# Antibody Recognition of a Novosphingobium Toprim Domain-Containing Protein

The target is a Toprim domain-containing protein from Novosphingobium.

Target sequence: MGDPRGSVVQLGAPASDTMNLAEGFEDAESAIVLNNLSGCAAVCGVERYASIFIPDHVRRVVIYSQHGRAAADAIERGSENLTANGRALEIVSPPPRCDWNDALMAKLKARA

Starting antibody Fv, with heavy (HC) and light (LC) chains each numbered sequentially: VH: QVQLVESGGNVVQPGRSLRLSCTASGFTFRLDDMHWVRQAPDKGLEWVAIIYAVNNQQYYADSVKGRFTISRDNSKDTLYLQMNSLRAEDTAVYYCAKDIDDERGYGFMDVWGQGTTVTVSS VL: DIQMTQSPSTLSASVGDRVTITCRASQSVSDTLAWYQQKPGKAPKLLIYKASTLQSGVPSRFSGSGSGTEFTLTISGLQPDDFATYYCQQSYGTPTFGQGTKVEIK

Predicted structure:
């Protein structure tokens, strides 16, 4: 059994200098579809932004975050790790009053 | 004690600008989504704007879009509303409010300031 | 925008009465509905959110019900402190409030 504290669940292909992150598996899948990403990793708990392993070649971290206090607190607590080695941090949020899965469902209904 | 205190309301002519401030205390301001809501004399409540804590994303009511800007300074625990190109219909008491955002829901306002009055008249 | 229509606009009642205020949405808002109380010269106070969840510190004589397009606020055993104006507010879309219901002493 490995130690999960630093690990993430990668969906799709990682980008070479950018690490795309989301809280959960469904959030990561929705972010990929809605933003045309090659891939996104689920951290599986927002508290883990402070402890996940980010490879040295990554120069930019993009978090596809939910809205809300829990997400804001977790990103702040993790900011040292997320921006270590001079990495840029960008936070992308879903449309107002929805989570990433709500946004995907709304987009799919609009196409139908 | 959780508290919001608005200031900066004034009497101004149409076309002028005004900036409102809202100072927060008793909670961790930087983590909460914040709203502005206004109430014209003898009228109901109208939501104006929100700023999200996670990335400072802002959204506005159609009636103020392009004229008003919501912003925050977390180092001062202060919320702002910059109001440009003011019109008579902007005359109202302006409240800042904290989003409740708990496990049971969000988009509702659980703490309100006392309000600050803006009057736009020639 | 989603329009919220309250009824009645004004309600006269006596201490001890059971009063009911209705809020109707122009489209379904699921359960994303709150009720606020406002007294003259004061800010609104949150009473109920998520249609039926009582905010902390609010007396249990207040209750909310409904889902979709029709919601009610009920005050069981009206007290002197309850004479005020009440607003519903949806947050399913861009937040909008009802026009208010004034509860007056009979």
């Amino acid at each position: 059994m490995g130690d999960p504290r630093g690990s993430v669940v990668q969906l799709g292909a990682p980008a070479s200098d950018t690490m795309n992150l989301a809280e959960g598996f469904e959030d990561a899948e929705s972010a990929i579809v809605l933003n045309n990403l090659s891939g996104c990793a689920a951290v599986c708990g927002v508290e883990r932004y402070a402890s996940i392993f980010i490879p040295d070649h990554v120069r930019r971290v993009v978090i596809y975050s939910q809205h809300g206090r829990a997400a804001a607190d977790a990103i702040e607590r993790g900011s040292e790790n997320l921006t270590a080695n001079g990495r840029a941090l960008e936070i992308v949020s879903p449309p107002p009053r929805c989570d990433w899965n709500d946004a995907l469902m709304a987009k799919l209904k609009a196409r139908a | 004690q959780v508290q919001l205190v608005e200031s900066g309301g004034n009497v101004v002519q149409p076309g002028r600008s005004l900036r409102l401030s809202c100072t927060a205390s008793g909670f961790t301001f930087r983590l909460d989504d914040m709203h502005w809501v206004r109430q014209a004399p003898d009228k109901g409540l109208e939501w104006v704007a929100i700023i999200y804590a996670v990335n400072n994303q802002q959204y506005y009511a159609d009636s103020v879009k392009g004229r008003f800007t919501i912003s925050r300074d977390n180092s001062k625990d202060t919320l702002y509303l910059q109001m440009n190109s003011l019109r008579a219909e902007d005359t109202a008491v302006y409240y800042c409010a904290k989003d409740i955002d708990d496990e049971r829901g969000y988009g509702f306002m659980d703490v309100w300031g006392q309000g600050t009055t803006v009057t736009v008249s020639s | 925008d989603i329009q919220m229509t309250q009824s009645p606009s004004t309600l006269s009642a006596s201490v001890g009465d059971r009063v009911t205020i209705t809020c109707r949405a122009s489209q379904s808002v699921s359960d994303t509905l709150a009720w606020y109380q406002q007294k003259p010269g004061k800010a609104p106070k949150l009473l109920i959110y998520k249609a039926s969840t009582l905010q902390s510190g609010v007396p249990s004589r207040f209750s909310g019900s409904g889902s979709g397009t029709e919601f009610t606020l009920t005050i069981s055993g009206l007290q002197p402190d309850d004479f005020a104006t009440y607003y519903c507010q949806q947050s399913y879309g861009t937040p909008t409030f009802g026009q208010g219901t004034k509860v007056e002493i009979k």

All structures and binding outcomes described here are computed predictions, and none has been measured.

## The CDR3 loops and the surface around target Arg97

The first trial puts alanine in place of LC Gly93, a CDR-L3 residue whose backbone hydrogen-bonds to target Arg97. Grafting this mutation onto the starting design is predicted to improve its grip, and the variant becomes the current lead. Alanine keeps the same bond and adds no contact. Its methyl group may restrict a flexible backbone to a useful shape, but the contacts alone do not explain the gain.

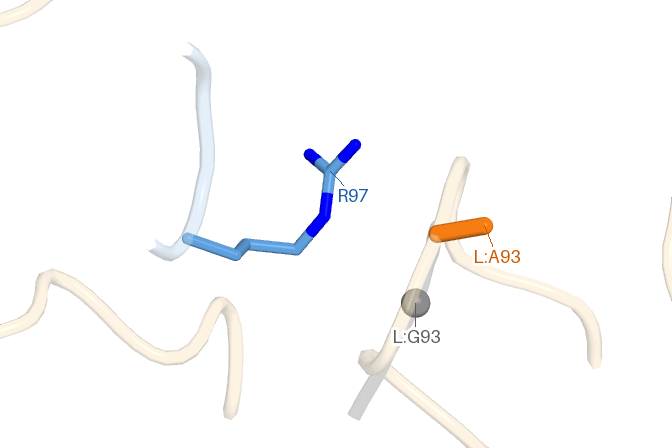
Alanine in place of LC Gly93 beside target Arg97, with the old side chain in gray, the new one in orange and the target in blue. These views use one predicted model apiece and draw its polar contacts as dashes; the discussion ignores those that don't recur across predictions.

The second trial combines tryptophan in place of HC Asp102 with glutamate in place of LC Tyr92. The aspartate, in CDR-H3, grazes target His67 and Gly68, and the tyrosine grazes target Arg97. Applied to the current lead, the pair is predicted to be highly detrimental. The tryptophan packs against target His67, Arg97, Cys98 and Asp99, while target Arg97 gains a hydrogen bond to the glutamate's backbone and packing from HC Tyr106. However, HC Arg104 loses its salt bridge to the target's own Asp102. The bulky indole may displace its loop, although either mutation could be responsible.

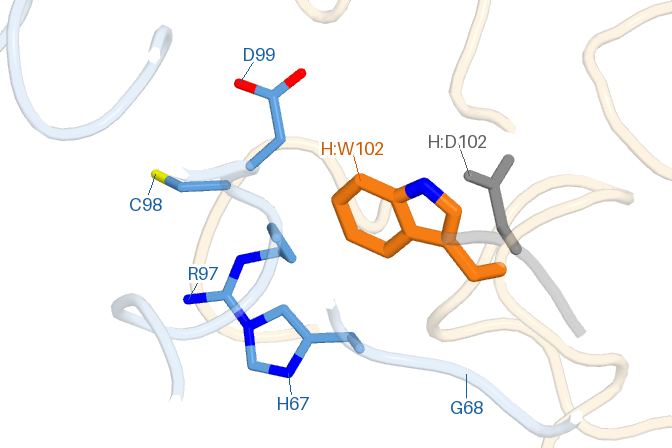
Tryptophan in place of HC Asp102, with target His67, Gly68, Arg97, Cys98 and Asp99.

## The heavy chain along the target helix

The third trial places glycine at HC Leu31 and glutamine at HC Asp32, both in CDR-H1. The leucine lies against Arg69, Ala72 and Asp73 of a target helix, and the aspartate forms a salt bridge with the same Arg69. Against the current lead, the variant is computed to be far worse. No reliable bound arrangement emerges, plausibly because a nonpolar contact and a charge pair are removed together.

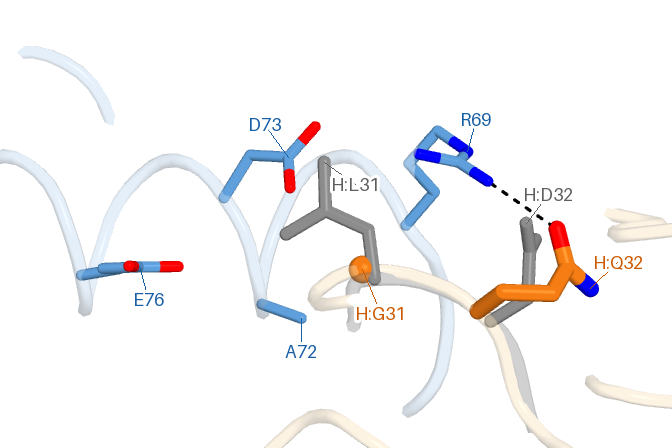
Glycine in place of HC Leu31 and glutamine in place of HC Asp32, with target Arg69, Ala72, Asp73 and Glu76.

The fourth trial introduces arginine in place of HC Val54 and valine in place of HC Arg104. The original valine, in CDR-H2, rests on target Ala72 and Ile91. The original arginine, in CDR-H3, shares a backbone hydrogen bond with target Cys98 and forms salt bridges with target Asp99 and Asp102. The prediction is that binding deteriorates sharply. The antibody cannot be placed with confidence, so the cause is uncertain: a long, charged side chain may fit the nonpolar patch poorly, and valine cannot pair with aspartates.

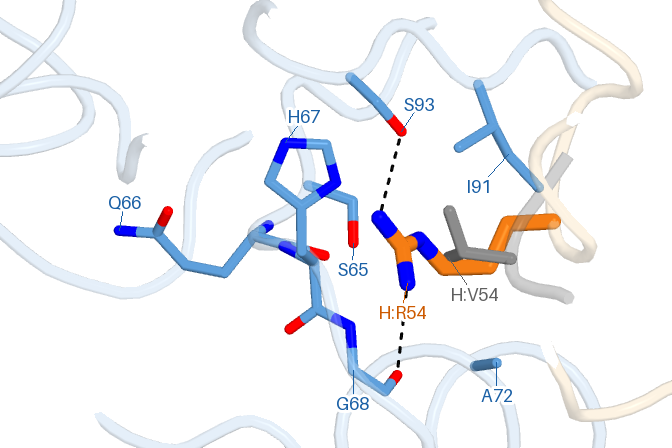
Arginine in place of HC Val54, with target residues including His67, Ala72, Ile91 and Ser93.

The fifth trial tests only glutamate in place of HC Leu31, the residue covering target Arg69, Ala72 and Asp73. The predicted outlook for binding is strongly negative. Although no dependable pose results, the loss can be assigned to this position. A carboxylate probably sits poorly against target Ala72 and may be repelled by target Asp73.

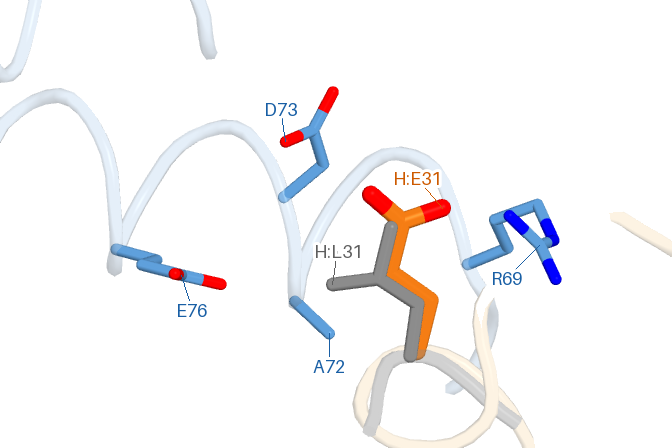
Glutamate in place of HC Leu31, overlaid on the earlier design's pose, with target Arg69, Ala72, Asp73 and Glu76.

The sixth trial pairs glutamine in place of HC Arg30 with phenylalanine in place of HC Tyr106. The arginine packs against target Glu76 and forms a salt bridge with it, whereas the tyrosine only brushes target Arg97. Grafting both onto the current lead is predicted to loosen its grip greatly. Glutamine still lies against target Glu76 and hydrogen-bonds to it, and the phenylalanine remains peripheral. The lost charge pair is the likelier cause, though it is not tested alone.

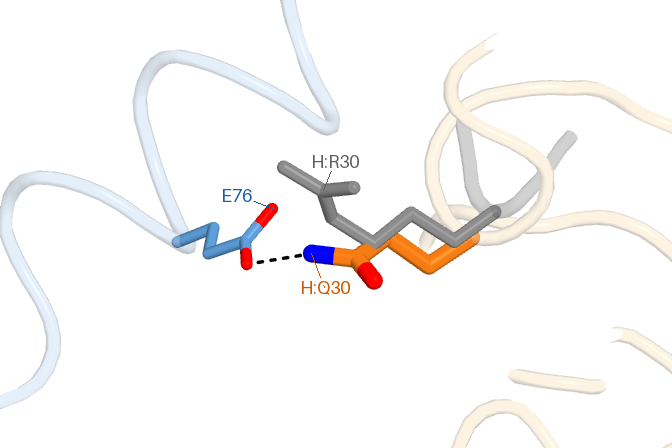
Glutamine in place of HC Arg30, beside target Glu76.

## Contacts around target His67, Arg69 and the proline-rich loop

The seventh trial puts phenylalanine in place of HC Tyr59 and glutamine in place of HC Glu103. The tyrosine, in CDR-H2, rests on target Pro96. The glutamate, in CDR-H3, shares a backbone hydrogen bond with target His67 and lies near the like charge of target Asp99. In this binder, the combination is predicted to be detrimental. Phenylalanine keeps the proline contact and HC Asp101 gains a salt bridge to target Arg69, but the glutamine merely skims target His67 and Gly68. Losing the backbone bond or the tyrosine hydroxyl may outweigh any relief from repulsion.

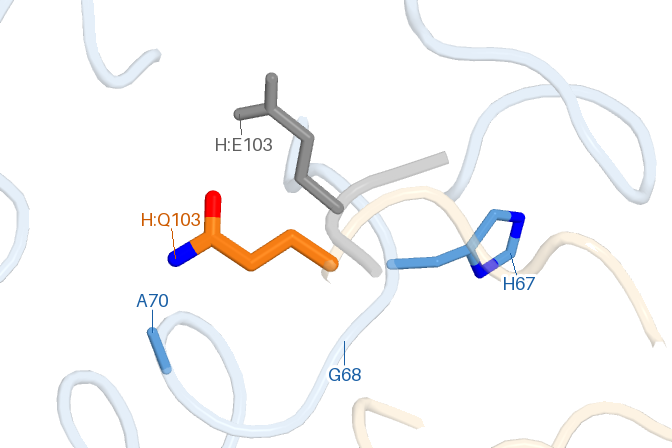
Glutamine in place of HC Glu103, with target His67, Gly68 and Ala70.

The eighth trial tests serine in place of HC Asp32, the salt-bridge partner of target Arg69. Relative to the current lead, modelled binding is far worse. Serine scarcely reaches the arginine. HC Asp101 gains a salt bridge to it but loses a hydrogen bond to its backbone, and the positive HC Lys98 now lies close to it. A charge pair supplied from CDR-H3 apparently cannot replace the one from CDR-H1.

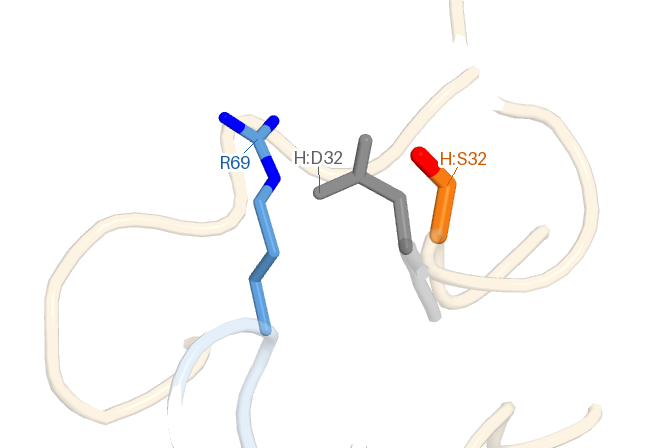
Serine in place of HC Asp32, beside target Arg69.

The ninth trial sets aspartate in place of HC Glu103 and glycine in place of HC Arg104. The original backbones bond to target His67 and Cys98, respectively, and the arginine also pairs with target Asp99 and Asp102. Here binding is expected to deteriorate severely. Neither new residue holds a stable contact with the target, although HC Asp101 gains packing against target Gly68. A shorter acid beside a flexible glycine probably lets this part of CDR-H3 fall away.

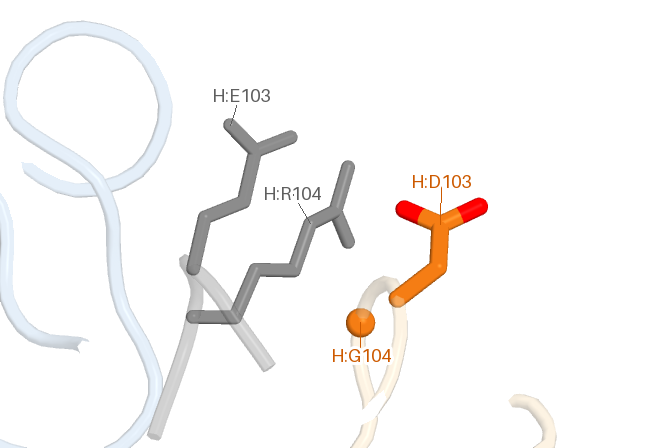
Glycine in place of HC Arg104 and aspartate in place of HC Glu103, with the old binder overlaid on the new pose and no target residue near enough to draw.

The tenth trial puts threonine in place of LC Pro95, which in the current lead touches target Arg97 only lightly. The computed outlook for binding is negative. Threonine hydrogen-bonds to that arginine, but the backbone bond from LC Ala93 disappears. The rigid proline may therefore serve mainly to shape CDR-L3.

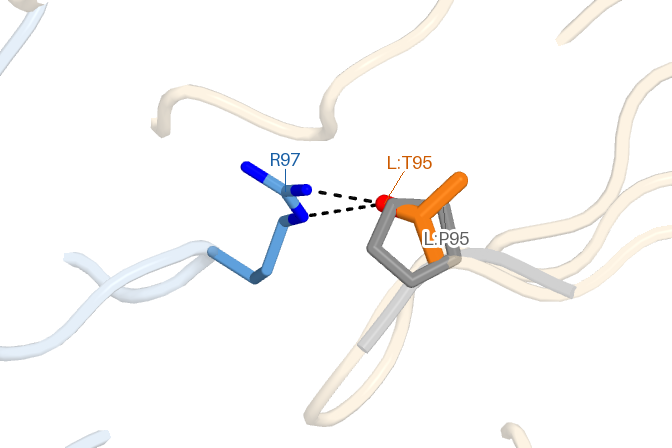
Threonine in place of LC Pro95, beside target Arg97.

## The helix face at target Ala72

The eleventh trial introduces tyrosine in place of HC Ala53, a CDR-H2 residue in marginal contact with target Ala72. Adding it to the current lead is predicted to weaken its hold greatly. The complex has no well-defined pose, and one reasonable inference is that an aromatic ring has too little room here.

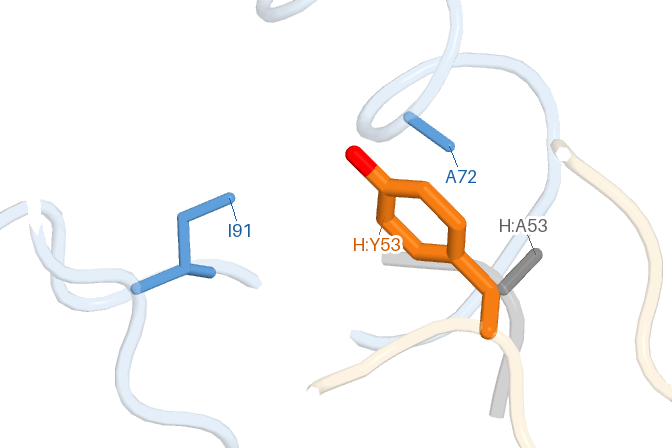
Tyrosine in place of HC Ala53, with target Ala72 and Ile91.

The twelfth trial combines lysine in place of HC Leu31, which lies on target Arg69, Ala72 and Asp73, with glycine in place of HC Glu103, whose backbone bonds to target His67. Applied together, they are predicted to be very damaging to binding. No trustworthy pose is obtained. The glycine may contribute, but the poor results with glycine, glutamate and now lysine at HC position 31 suggest a need for nonpolar bulk.

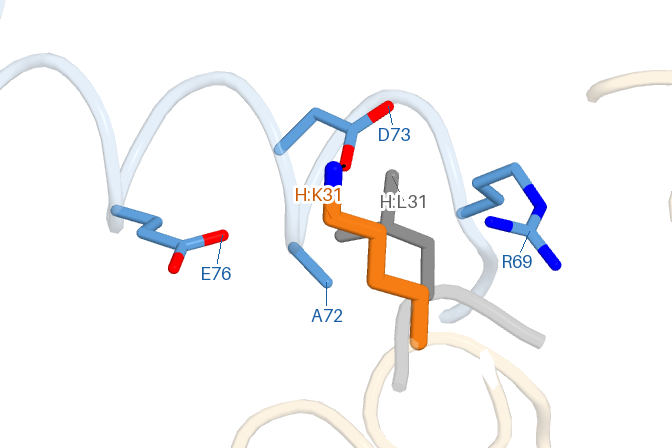
Lysine in place of HC Leu31, with target Arg69, Ala72, Asp73 and Glu76.

## The target segment from Pro96 to Asp102

The thirteenth trial places glycine at HC Arg104 and serine at LC Ala93. The arginine engages target Cys98, Asp99 and Asp102, and the alanine's backbone bonds to target Arg97. Compared with the current lead, predicted binding is far worse. Serine preserves its backbone bond and HC Asp101 gains a salt bridge to target Arg69, but the glycine only grazes target His67 and Gly68. Removal of the arginine is the probable cause, consistent with the fourth and ninth trials, although each includes another mutation.

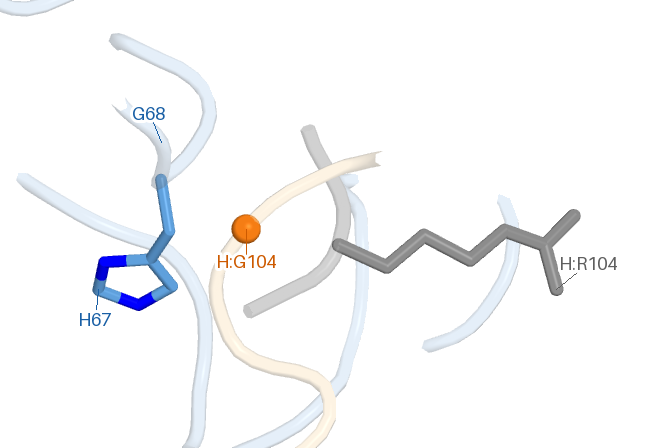
Glycine in place of HC Arg104, with the old binder overlaid on the new pose, near target His67 and Gly68.

The fourteenth trial tests glutamine in place of HC Asp32, which pairs with target Arg69, and histidine in place of HC Tyr59, which lies on target Pro96. The computed result is a steep decline in binding. The bound arrangement is unresolved. Given the result with serine, neutralizing HC position 32 could suffice, so the effect of histidine remains unknown.

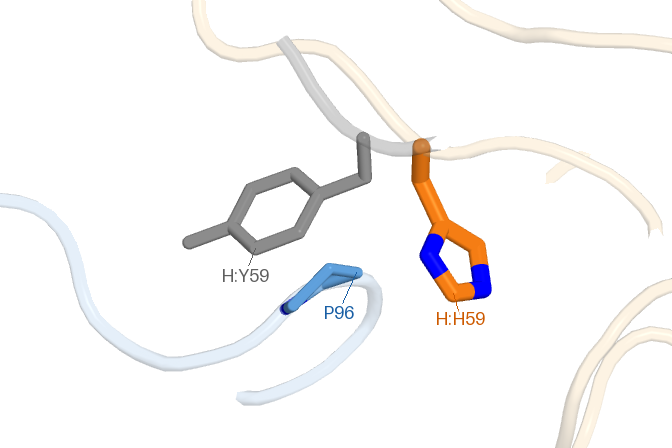
Histidine in place of HC Tyr59, beside target Pro96.

The fifteenth trial puts histidine in place of HC Gly105 and aspartate in place of HC Tyr106. Both original CDR-H3 residues brush target Arg97, and the glycine also skims target His67. The predicted outlook for binding is positive, and both mutations join the current lead. The new residues each pack against target Arg97, and the aspartate hydrogen-bonds to its backbone. Closer contact, perhaps helped by complementary charge, seems to outweigh the loss of the salt bridge between HC Arg104 and target Asp102. Neither mutation can be credited separately.

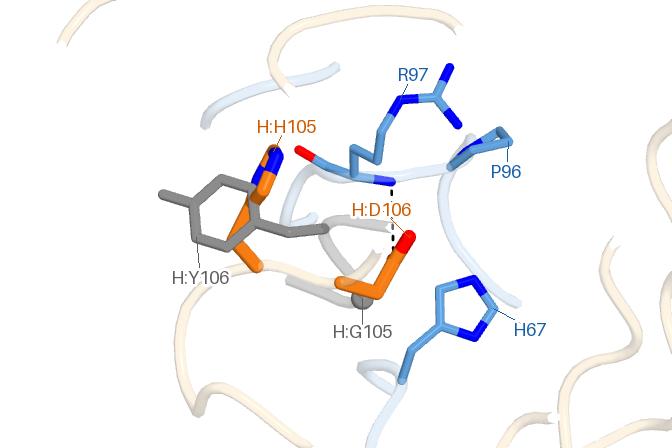
Aspartate in place of HC Tyr106 and histidine in place of HC Gly105, with target His67, Pro96 and Arg97.

The sixteenth trial tests only leucine in place of HC Tyr59, the ring resting on target Pro96. Grafting it onto the current lead is expected to loosen its grip severely. Leucine still meets the proline, but HC Val54 no longer packs against target Ile91. Flat aromatic rings pack well with proline, and a branched substitute may alter how CDR-H2 sits.

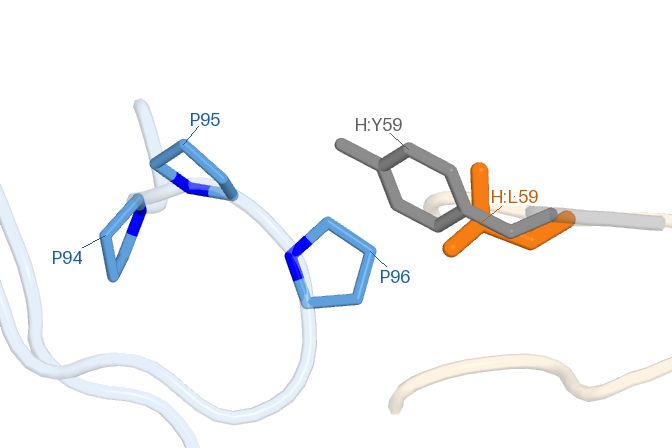
Leucine in place of HC Tyr59, with target Pro94, Pro95 and Pro96.

## The helix charges at target Arg69 and Glu76

The seventeenth trial introduces glutamate in place of HC Asp32 and serine in place of HC Gln57. The aspartate pairs with target Arg69, while the glutamine, in CDR-H2, hardly reaches target Ser93. Applied to this binder, the pair is predicted to be beneficial, and it is carried into the current lead. Glutamate retains the salt bridge and adds packing against the arginine, whereas serine only skirts target His67 and Ser93. The longer acid is a plausible source of the gain, but the serine may also contribute.

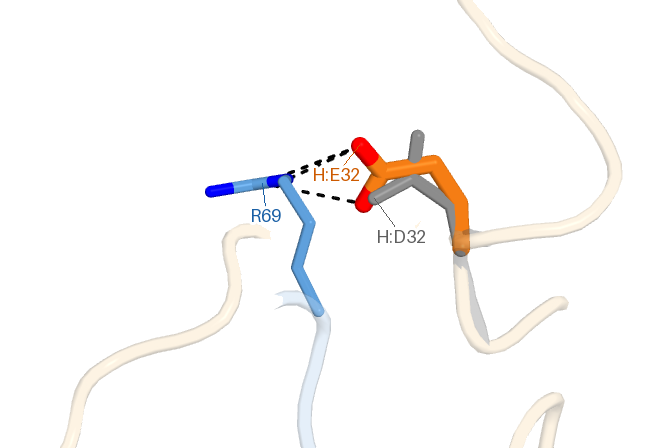
Glutamate in place of HC Asp32, beside target Arg69.

The eighteenth trial sets valine in place of HC Arg30, the salt-bridge partner of target Glu76, and arginine in place of LC Pro95, which grazes target Arg97. Against the current lead, computed binding is far worse. No convincing pose is found. The variant removes a charge pair and may bring two arginines together, and either could account for the loss.

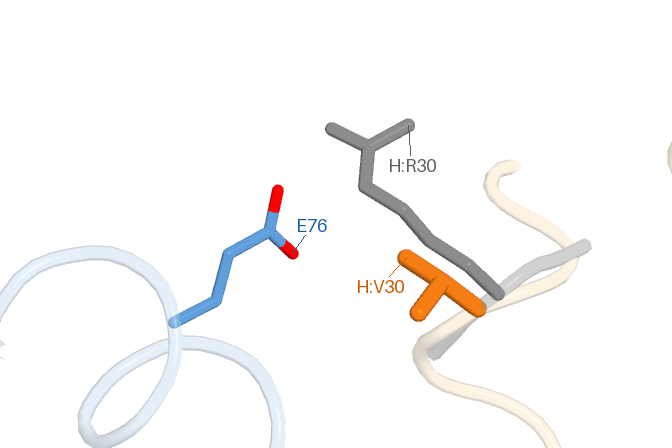
Valine in place of HC Arg30, overlaid on the earlier design's pose, beside target Glu76.

## The interface as a whole

The best design comes from the seventeenth trial and is predicted to bind far better than the start. It carries LC Ala93 together with HC Glu32, Ser57, His105 and Asp106, and its interface is modelled with confidence.

Final sequence: VH: QVQLVESGGNVVQPGRSLRLSCTASGFTFRLEDMHWVRQAPDKGLEWVAIIYAVNNSQYYADSVKGRFTISRDNSKDTLYLQMNSLRAEDTAVYYCAKDIDDERHDGFMDVWGQGTTVTVSS VL: DIQMTQSPSTLSASVGDRVTITCRASQSVSDTLAWYQQKPGKAPKLLIYKASTLQSGVPSRFSGSGSGTEFTLTISGLQPDDFATYYCQQSYATPTFGQGTKVEIK

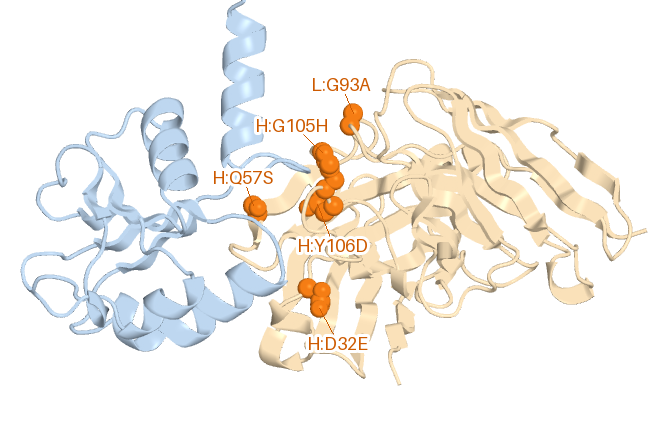
The whole final complex, with the target in pale blue, the binder in pale orange and the side chains that differ from the start as orange spheres.

Along the target helix, the predictions favor a nonpolar residue flanked by complementary charges: HC Arg30 against target Glu76, HC Leu31 over target Ala72, and an acid at HC position 32 against target Arg69, which HC Asp101 also engages. In CDR-H2 they favor a small HC Ala53, tyrosine at HC position 59 against target Pro96 and, less certainly, a compact nonpolar HC Val54 against target Ile91. HC Tyr52 packs against target His67 and Pro96, and HC Asn55 hydrogen-bonds to target Ile91 and Ser93, but neither is varied.

Around target Arg97, the predictions favor HC His105 and Asp106 as a pair, with LC Ala93 offering a backbone hydrogen bond and LC Pro95 probably supporting it. Keeping HC Glu103 and Arg104 also appears prudent, although they are not among the final design's main contacts and, like HC Arg30, are changed only in paired mutations. The predictions disfavor neutralizing the CDR-H1 charges, placing a charge at HC position 31, crowding HC position 53 with a ring, and exchanging HC Tyr59 for leucine.